# Changing a nanobody against a family 16 glycoside hydrolase

The target is a glycoside hydrolase family 16 protein from Thalassolituus sp.

Target sequence: MQYQPGRRRDAINHPNSVEVVDGRLIITTSSQGGETPTTGMIRTKKEFLYGYFETKVRFQKHQGHWSAMWLQSSIINQFLTPTQGGVEFDIFEYRANQPDIIQTALHWGGYGDNHQIQKQLSEISNNTENPWYIIGGLWTEAGWKVYINGNKYAEFDHPVSSQFQYIVLSLEVSKWAGEIPKNQFQDSVEFDYIRVYGEFK

Starting nanobody, numbered sequentially along the chain: EVQLVESGGGLVQPGGSLRLSCAASGFIVRNKDMSWVRQAPGKGLEWVSYIESGDGIANYADSVKGRFTISRDNSKNTLYLQMNSLRAEDTASYYCARDRYKGDDYDVWGQGTLVTVSS

The predicted pose of the binder on its target:
């Protein structure tokens, strides 16, 4: 389903930027030049409490935008404590101007004056022969772990969330990912699958 | 009180160099994403450079890449913009700004410092 439709950061989230083609979910950022780009942001209707969240992903190629899979709480702005309000868990964030790095992050306390963040940067190898990565986020009562191609790349033992949270897939645009192209461009992230495994306590 | 104060602007010939400073008070500059933004006379705002909180990963507009360097000195709570190989089109008022979150918007601005590049 659409998540935060309309203007967000340096782009416009539009449903036409998200497609399913041959069983793959594709989010495309595009611009006709000199205009605010269009891009996509969607969430699951179902919410989860703990689990292992895995995707097979092919990253976008150009700077100016970043792809992500993350978990969000619908009440994150209502509570300062992570156990009551939940924790945004960014399983991965990828920017092509930092092609050897994946970021994992936790956010809590709402997005106002009490906003808290904890992040880790993980080095990856760019493989032009196999551009697909298998990335998984483990969420348990003990914290969070991230695996890339079967290897653990990040781990946080606090803060923890005990709130139901939903999956978000996005391709967002801002200077955080480098300069947005001023000319016509089109670029996409592809998700081959999203899988959710089991209960973990 | 949160404040940003820029300094270091002035008149410089083409090919010259300047270093701009942005002194921050009321917050720790390492803990926030920060930008330099410029405005040429009669023009709109143009983003110049961005530095992330923490490790200080930097991004630049294509027009300044390779010539400008953003940095910070955490002991002085100060953001810098080193500008080399200056050109006439770099003439502008330069502002430092604090980013709310990943380029979302700027919630604190300095008052600016003027850089004039002229023969």
């Amino acid at each position: 389903m659409q998540y935060q439709p309309g203007r967000r950061r340096d782009a416009i989230n539009h449903p036409n930027s998200v497609e399913v083609v041959d069983g793959r979910l594709i989010i495309t950022t595009s611009s006709q030049g000199g205009e605010t780009p269009t891009t996509g942001m969607i969430r699951t209707k179902k919410e989860f409490l703990y689990g292992y969240f895995e995707t097979k992903v092919r990253f976008q190629k150009h700077q100016g935008h970043w792809s992500a899979m993350w978990l969000q709480s619908s009440i994150i702005n209502q509570f300062l404590t992570p156990t009551q309000g939940g924790v945004e868990f960014d399983i991965f964030e990828y920017r092509a101007n930092q092609p050897d790095i994946i970021q994992t992050a936790l956010h809590w306390g709402g997005y106002g004056d009490n906003h808290q963040i904890q992040k880790q940067l993980s080095e990856i190898s760019n493989n032009t022969e196999n551009p697909w990565y298998i990335i998984g986020g483990l969420w348990t009562e003990a914290g969070w772990k991230v695996y890339i191609n079967g290897n653990k790349y990040a781990e946080f033992d606090h803060p923890v969330s005990s709130q139901f949270q939903y999956i978000v897939l996005s391709l967002e645009v801002s200077k955080w990912a480098g300069e947005i192209p001023k000319n016509q461009f089109q670029d996409s992230v592809e998700f081959d699958y999203i899988r959710v495994y089991g209960e973990f306590k | 009180e949160v404040q940003l104060v820029e300094s270091g602007g002035g008149l410089v010939q083409p090919g010259g160099s300047l270093r701009l400073s942005c002194a921050a008070s009321g917050f720790i500059v390492r803990n926030k994403d920060m930008s330099w933004v410029r405005q040429a006379p009669g023009k709109g705002l143009e983003w110049v450079s961005y530095i992330e909180s923490g490790d200080g990963i930097a991004n630049y507009a294509d027009s300044v890449k390779g010539r400008f360097t953003i940095s910070r000195d955490n002991s002085k709570n100060t953001l810098y913009l080193q500008m080399n190989s200056l050109r006439a089109e770099d003439t502008a008022s330069y502002y430092c700004a604090r980013d709310r979150y990943k380029g979302d918007d700027y919630d604190v601005w300095g008052q600016g410092t003027l850089v004039t590049v002229s023969s």

All structures and binding effects here are model predictions, and experiments might show otherwise.

## D55W + I57V + G103S

In the binder's CDR2, Asp55 grazes target Leu121 and Ile57 rests against target Gln98, while Gly103 in CDR3 skims target Arg9, Asp10 and Ser174. Together, these changes are expected to lower affinity sharply. No reliable complex emerges, so no single change can be blamed, and the starting sequence remains the parent.

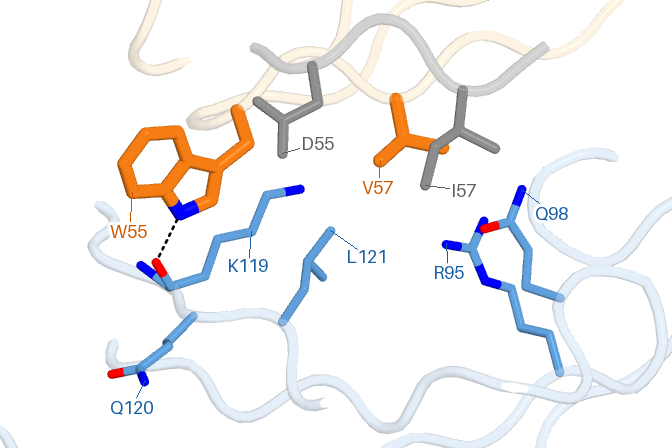
I57V and D55W near target Gln98 and Leu121, with old side chains gray, new ones orange and target residues blue. Throughout, dashed lines are the polar contacts of just the one model drawn; the discussion ignores those that don't recur across predictions.

## G103N

Here only binder Gly103 changes, beside target Arg9, Asp10 and Ser174. As modeled, the change appears to impair binding. Asn103 makes only glancing contacts, and binder Asn59 loses its hydrogen bonds to the backbone of target Lys175 and Trp176. CDR3 may need glycine's small size or flexibility to seat the binder.

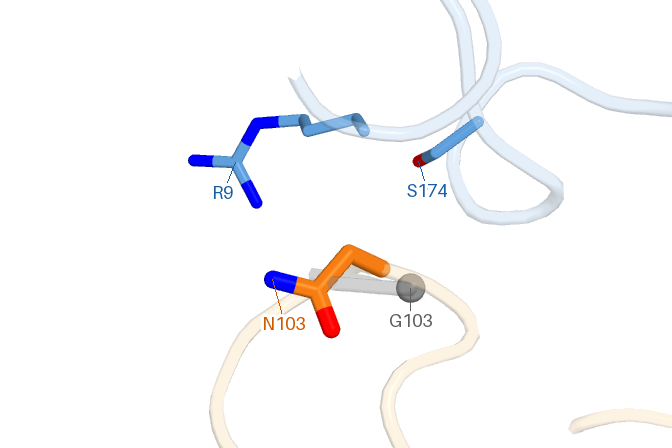
G103N beside target Arg9 and Ser174.

## D33N + E52K + D104E

Binder Glu52 forms salt bridges with target Arg95 and Lys119 and a hydrogen bond with Trp176. Binder Asp33 and Asp104 brush target Trp176 and Arg9, respectively. The predicted complex is much looser than the parent's and has no dependable pose. Lysine facing two positive residues is a plausible cause, though E52K is not tested alone.

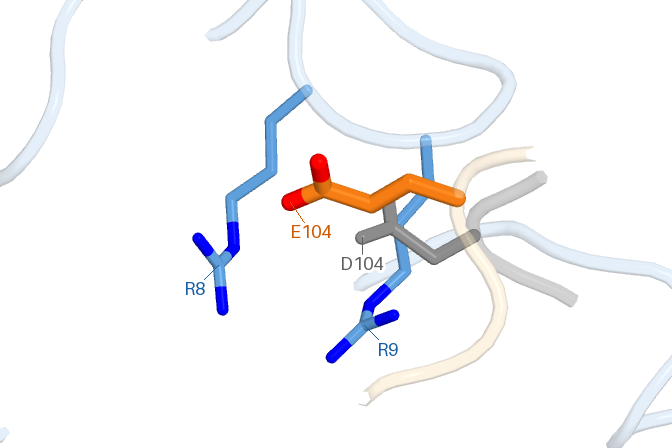
D104E near target Arg8 and Arg9, with the variant laid onto the parent's pose.

## Y50F + Y101F + K102R

Binder Tyr50 lies against target Lys175 and Trp176, and binder Tyr101 against target Arg9, His107 and His115. Binder Lys102 contacts target Trp66 and Trp176 and pairs with Glu93. Against the parent, this design ranks about equally for predicted binding and is not carried forward. Both rings keep most of their packing and Arg102 keeps the salt bridge, suggesting that the tyrosine hydroxyls are dispensable.

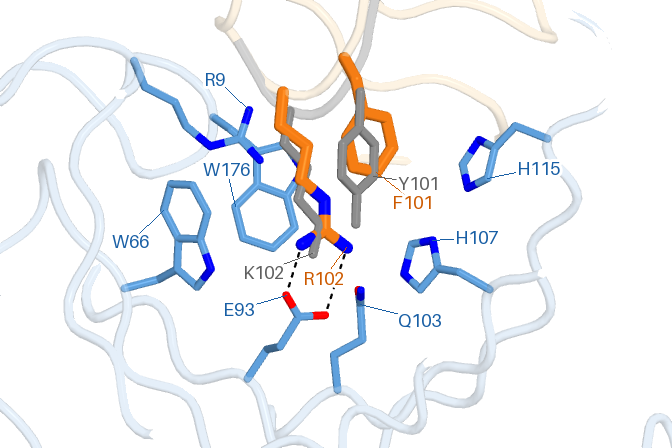
K102R and Y101F among target Arg9, Trp66, Glu93, His107 and Trp176.

## K102S + G103R + D104E

Binder Lys102 pairs with target Glu93, while the next two binder residues lightly touch target Arg9. The predictions make this design a heavy loser, with no credible bound arrangement. Serine cannot form the salt bridge, and losing the glycine may add to the cost.

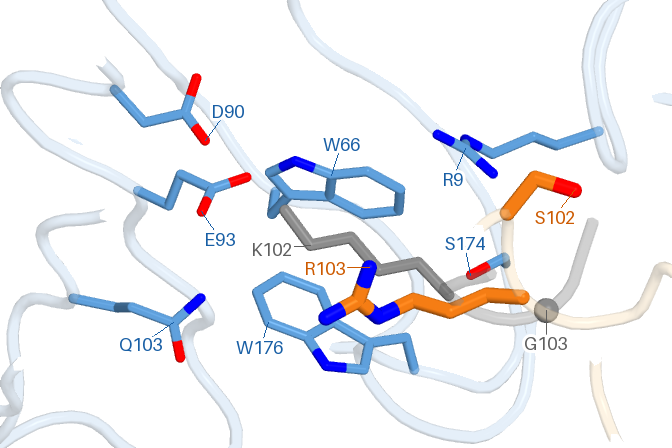
K102S and G103R near target Trp66, Glu93 and Ser174, with the variant laid onto the parent's pose.

## Y50N

The ring of binder Tyr50 leans on target Lys175 and Trp176. Y50N is expected to lower affinity greatly, and the binder can no longer be placed with confidence. Since the design containing Phe50 holds level, the likely need is a broad aromatic surface, which asparagine lacks.

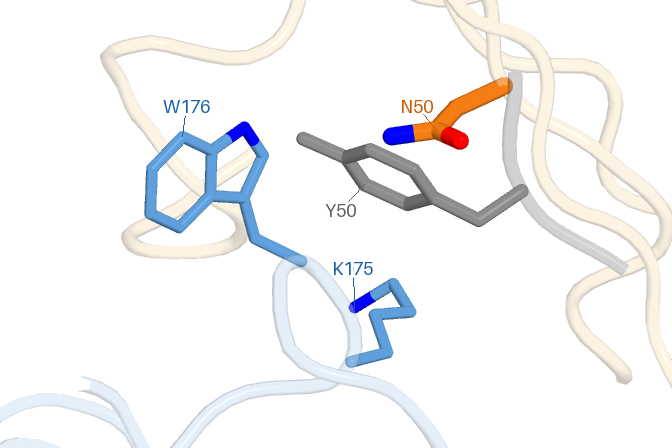
Y50N beside target Lys175 and Trp176.

## D33N

Asp33, in the binder's CDR1, makes only marginal contact with target Trp176. Removing its charge appears to impair binding in the model. Asn33 has no lasting target contact, and binder Tyr101 loses hydrogen bonds to target Arg9 and His107, although others form elsewhere. The effect is probably indirect, perhaps through the positioning of neighboring loops.

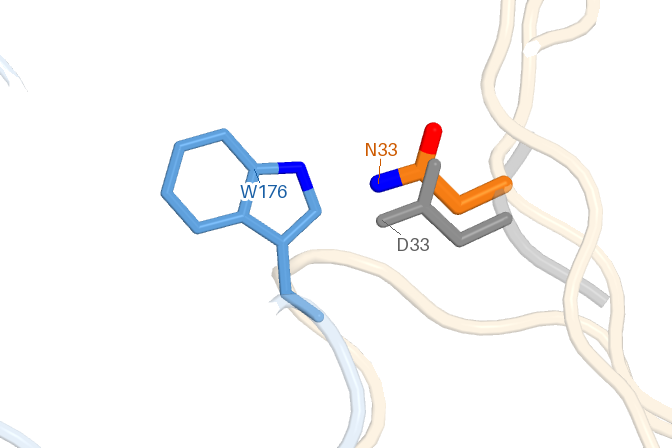
D33N near target Trp176.

## S53D + K102E + Y106F

Binder Ser53 grazes target Lys119, binder Lys102 pairs with target Glu93, and binder Tyr106 has no regular partner. The complex is predicted to be far looser than the parent's, with its geometry unresolved. Repulsion between Glu102 and target Glu93 is a reasonable suspect among the three changes.

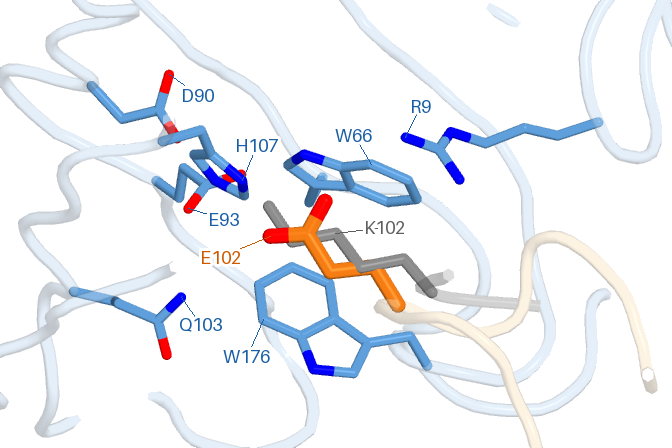
K102E near target Trp66, Asp90, Glu93 and Trp176.

## Y101E

Binder Tyr101 contacts target Arg9, His107 and His115, with a hydrogen bond to His107 and another from its backbone to Arg9. Compared with the parent, Y101E ranks higher for predicted binding and becomes the new parent.

Glu101 keeps both hydrogen bonds and adds a salt bridge to Arg9, which apparently outweighs the lost ring and the nearby negative charge of target Glu88. Elsewhere, binder Val2 and Phe27 gain contact with target Asp113, and binder Asn31 with target Gln116, while binder Trp47, Ile57 and Asn59 give up contacts.

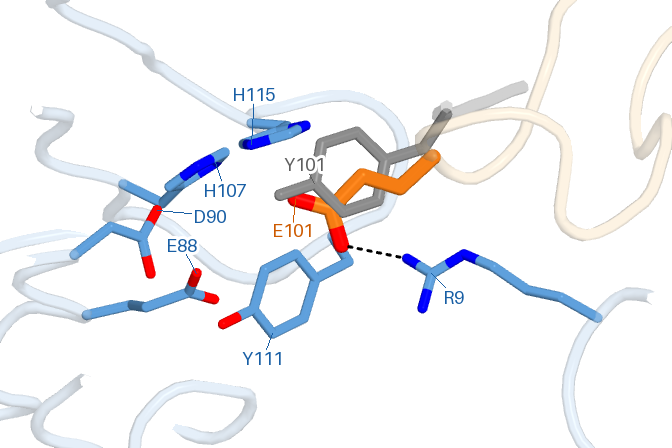
Y101E among target Arg9, Glu88, His107 and His115.

## S53N + D55F + D104S

In the new parent, the Ser53 backbone hydrogen-bonds to target Lys119, Asp55 forms a salt bridge with that lysine, and Asp104 touches target Arg9. This combination loses on predicted binding. Phe55 spreads over target Lys119, Gln120 and Leu121, and Asn53 and Ser104 add hydrogen bonds. However, the binder shifts and sheds the newly gained contacts with target Asp113 and Gln116. The contacts alone do not explain the net loss.

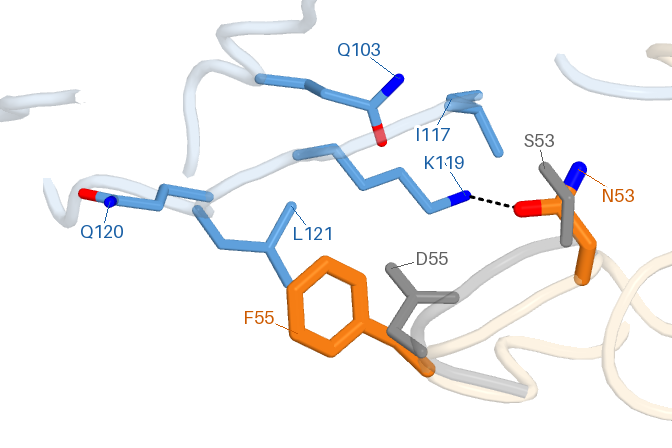
D55F and S53N along target Ile117, Lys119, Gln120 and Leu121.

## Y50I + R98S + G103L

Binder Tyr50 rests on target Trp176, binder Arg98 pairs with target Asp113, and binder Gly103 skims target Arg9. These changes are expected to reduce affinity severely, and they yield no trustworthy pose. An aromatic ring, a salt bridge and a flexible glycine disappear together, and any of them could matter.

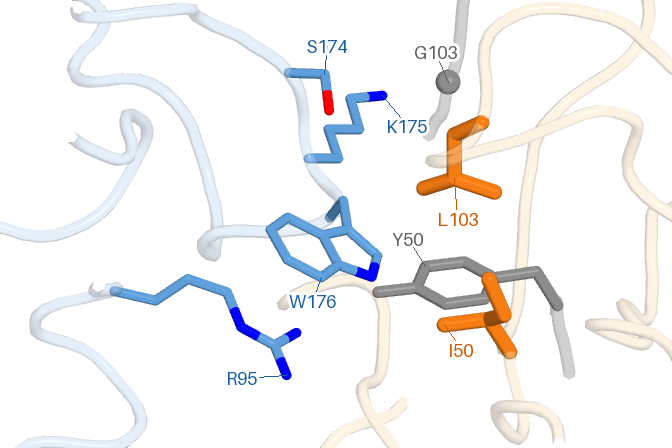
G103L and Y50I near target Ser174, Lys175 and Trp176.

## R98Y

This design changes only binder Arg98, the CDR3 partner of target Asp113. Modeled binding is badly impaired, with no convincing complex. Tyrosine cannot replace the charge pair, and its ring may also disturb the base of the loop.

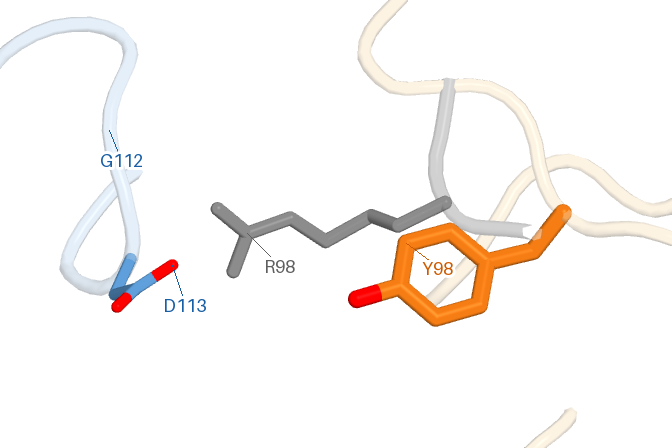
R98Y near target Gly112 and Asp113.

## S53N

Binder Ser53 touches target Ile117 and bonds through its backbone to target Lys119. The predicted complex is about as tight as that of the parent, which is retained. Asn53 keeps both contacts and adds a hydrogen bond to Lys119, while binder Lys102 loses a backbone bond to target Arg9. The gain and loss may cancel.

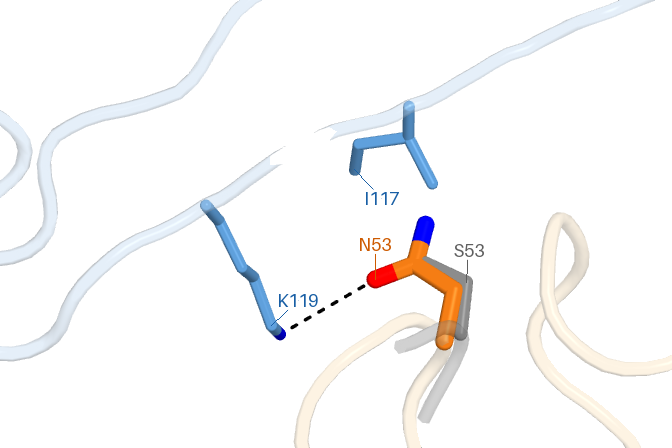
S53N beside target Ile117 and Lys119.

## N31E

Asn31, in the binder's CDR1, lies against target Gln116 and hydrogen-bonds to it. Set beside the parent, N31E ranks lower for predicted binding. Glu31 finds no stable partner, and binder Val2, Phe27 and Lys32 lose contacts with target Asp113 or Tyr111. Gains in CDR2 seem not to compensate for releasing this edge.

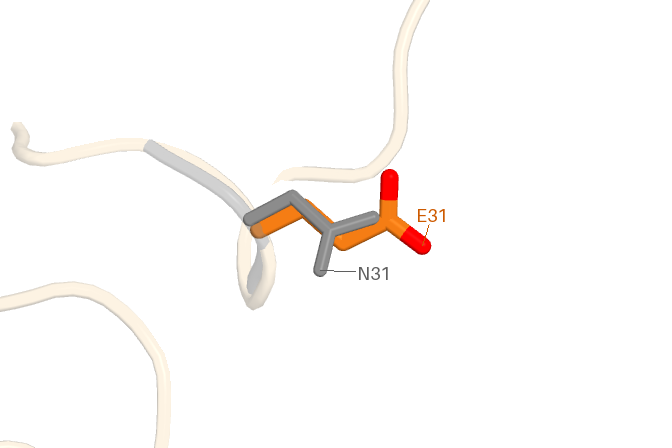
N31E, with the old binder laid onto the new pose and no target residue close enough to draw.

## E52Y + R98Q + D104W

Binder Glu52 bridges target Arg95 and Lys119, binder Arg98 pairs with target Asp113, and binder Asp104 meets target Arg9. This design is a predicted loser by a wide margin, and its placement is uncertain. The missing salt bridges are a likely cause, though two bulky new rings could also crowd the interface.

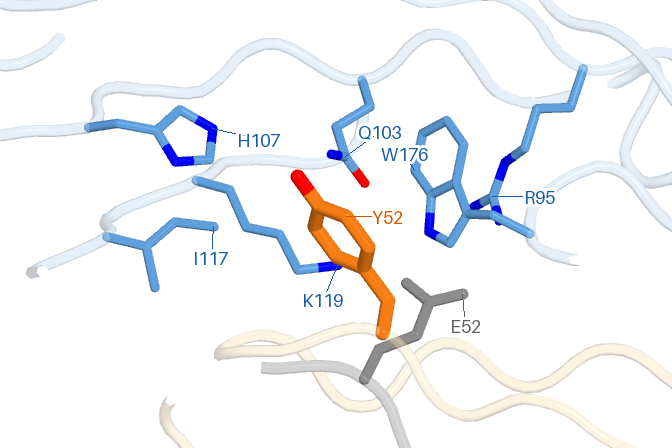
E52Y among target Arg95, Lys119 and Trp176.

## D55F + N59T + D104S

Binder Asp55 pairs with target Lys119, binder Asn59 has no persistent contact in this parent, and binder Asp104 touches target Arg9. The combination is expected to raise affinity and becomes the parent.

Phe55 covers target Lys119, Gln120 and Leu121, and Ser104 stays against target Arg9. Thr59 hydrogen-bonds to the backbone of target Lys175 and packs against that residue and Gly178. Binder Trp47 and Ile57 regain contacts as Val2, Phe27 and Asn31 lose theirs. D55F + D104S fares worse alongside S53N, so Thr59 may make the difference by securing the target loop, but no design isolates it.

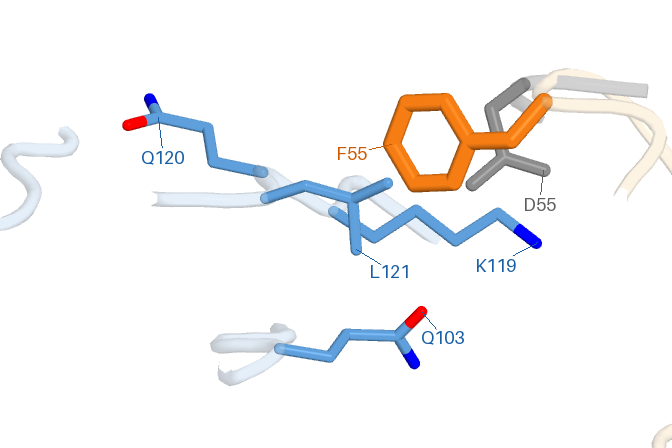
D55F against target Lys119, Gln120 and Leu121.

## K102E

Binder Lys102 lies against target Trp66 and Trp176 and pairs with Glu93, but also sits near the like charge of target Arg9. Reversing its charge appears to impair modeled binding greatly. Glu102 gains a salt bridge to Arg9 but loses the Glu93 and Trp66 contacts, and binder Thr59 loses its hydrogen bond. Pairing with Glu93 seems to matter more, consistent with the earlier tolerance of arginine.

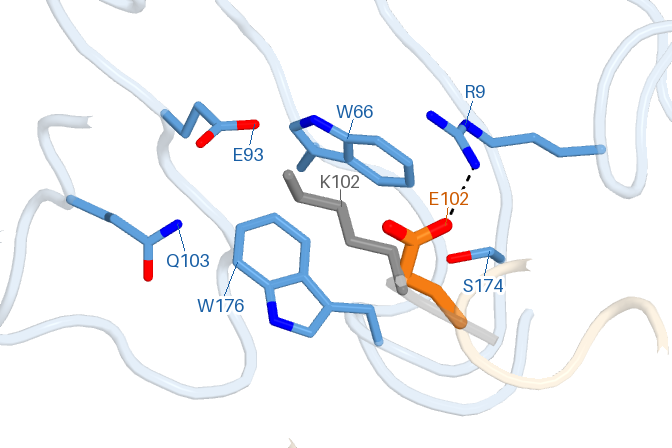
K102E among target Arg9, Trp66, Glu93 and Trp176.

## Y101E + D55F + N59T + D104S

The best design carries these four changes. It ranks far above the start for predicted binding, and its interface is modeled with moderate confidence.

Final sequence: EVQLVESGGGLVQPGGSLRLSCAASGFIVRNKDMSWVRQAPGKGLEWVSYIESGFGIATYADSVKGRFTISRDNSKNTLYLQMNSLRAEDTASYYCARDREKGSDYDVWGQGTLVTVSS

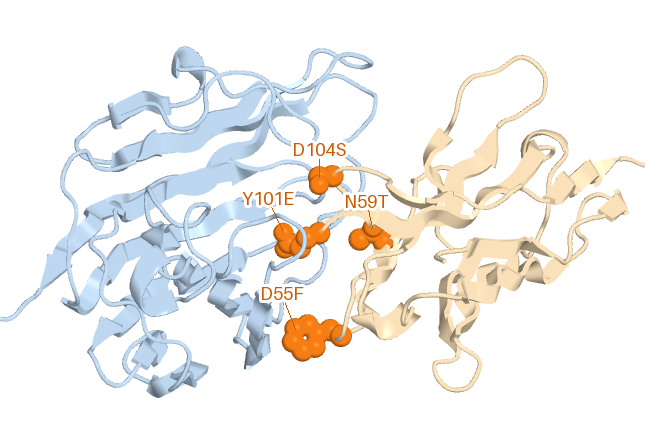
The final complex, with the target pale blue, the binder pale orange and side chains that differ from the start as orange spheres.

The predictions favor a binder that matches the target's mixed charges: a long positive side chain at 102 for target Glu93, glutamate at 101 for target Arg9, and probably glutamate at 52 for target Arg95 and Lys119. They also favor an aromatic ring at 50 against target Lys175 and Trp176. Binder Phe55, Thr59 and Ser104 are favored as a set, while position 53 accepts serine or, as a lone change, asparagine.

The changes to avoid in the binder are a negative charge at 102, loss of the ring at 50, and replacement of Arg98. N31E is unfavorable in the parent where it is tried. Binder Asp33 and Gly103 are also best kept, since the changes tried there lower predicted binding even though both residues hardly meet the target.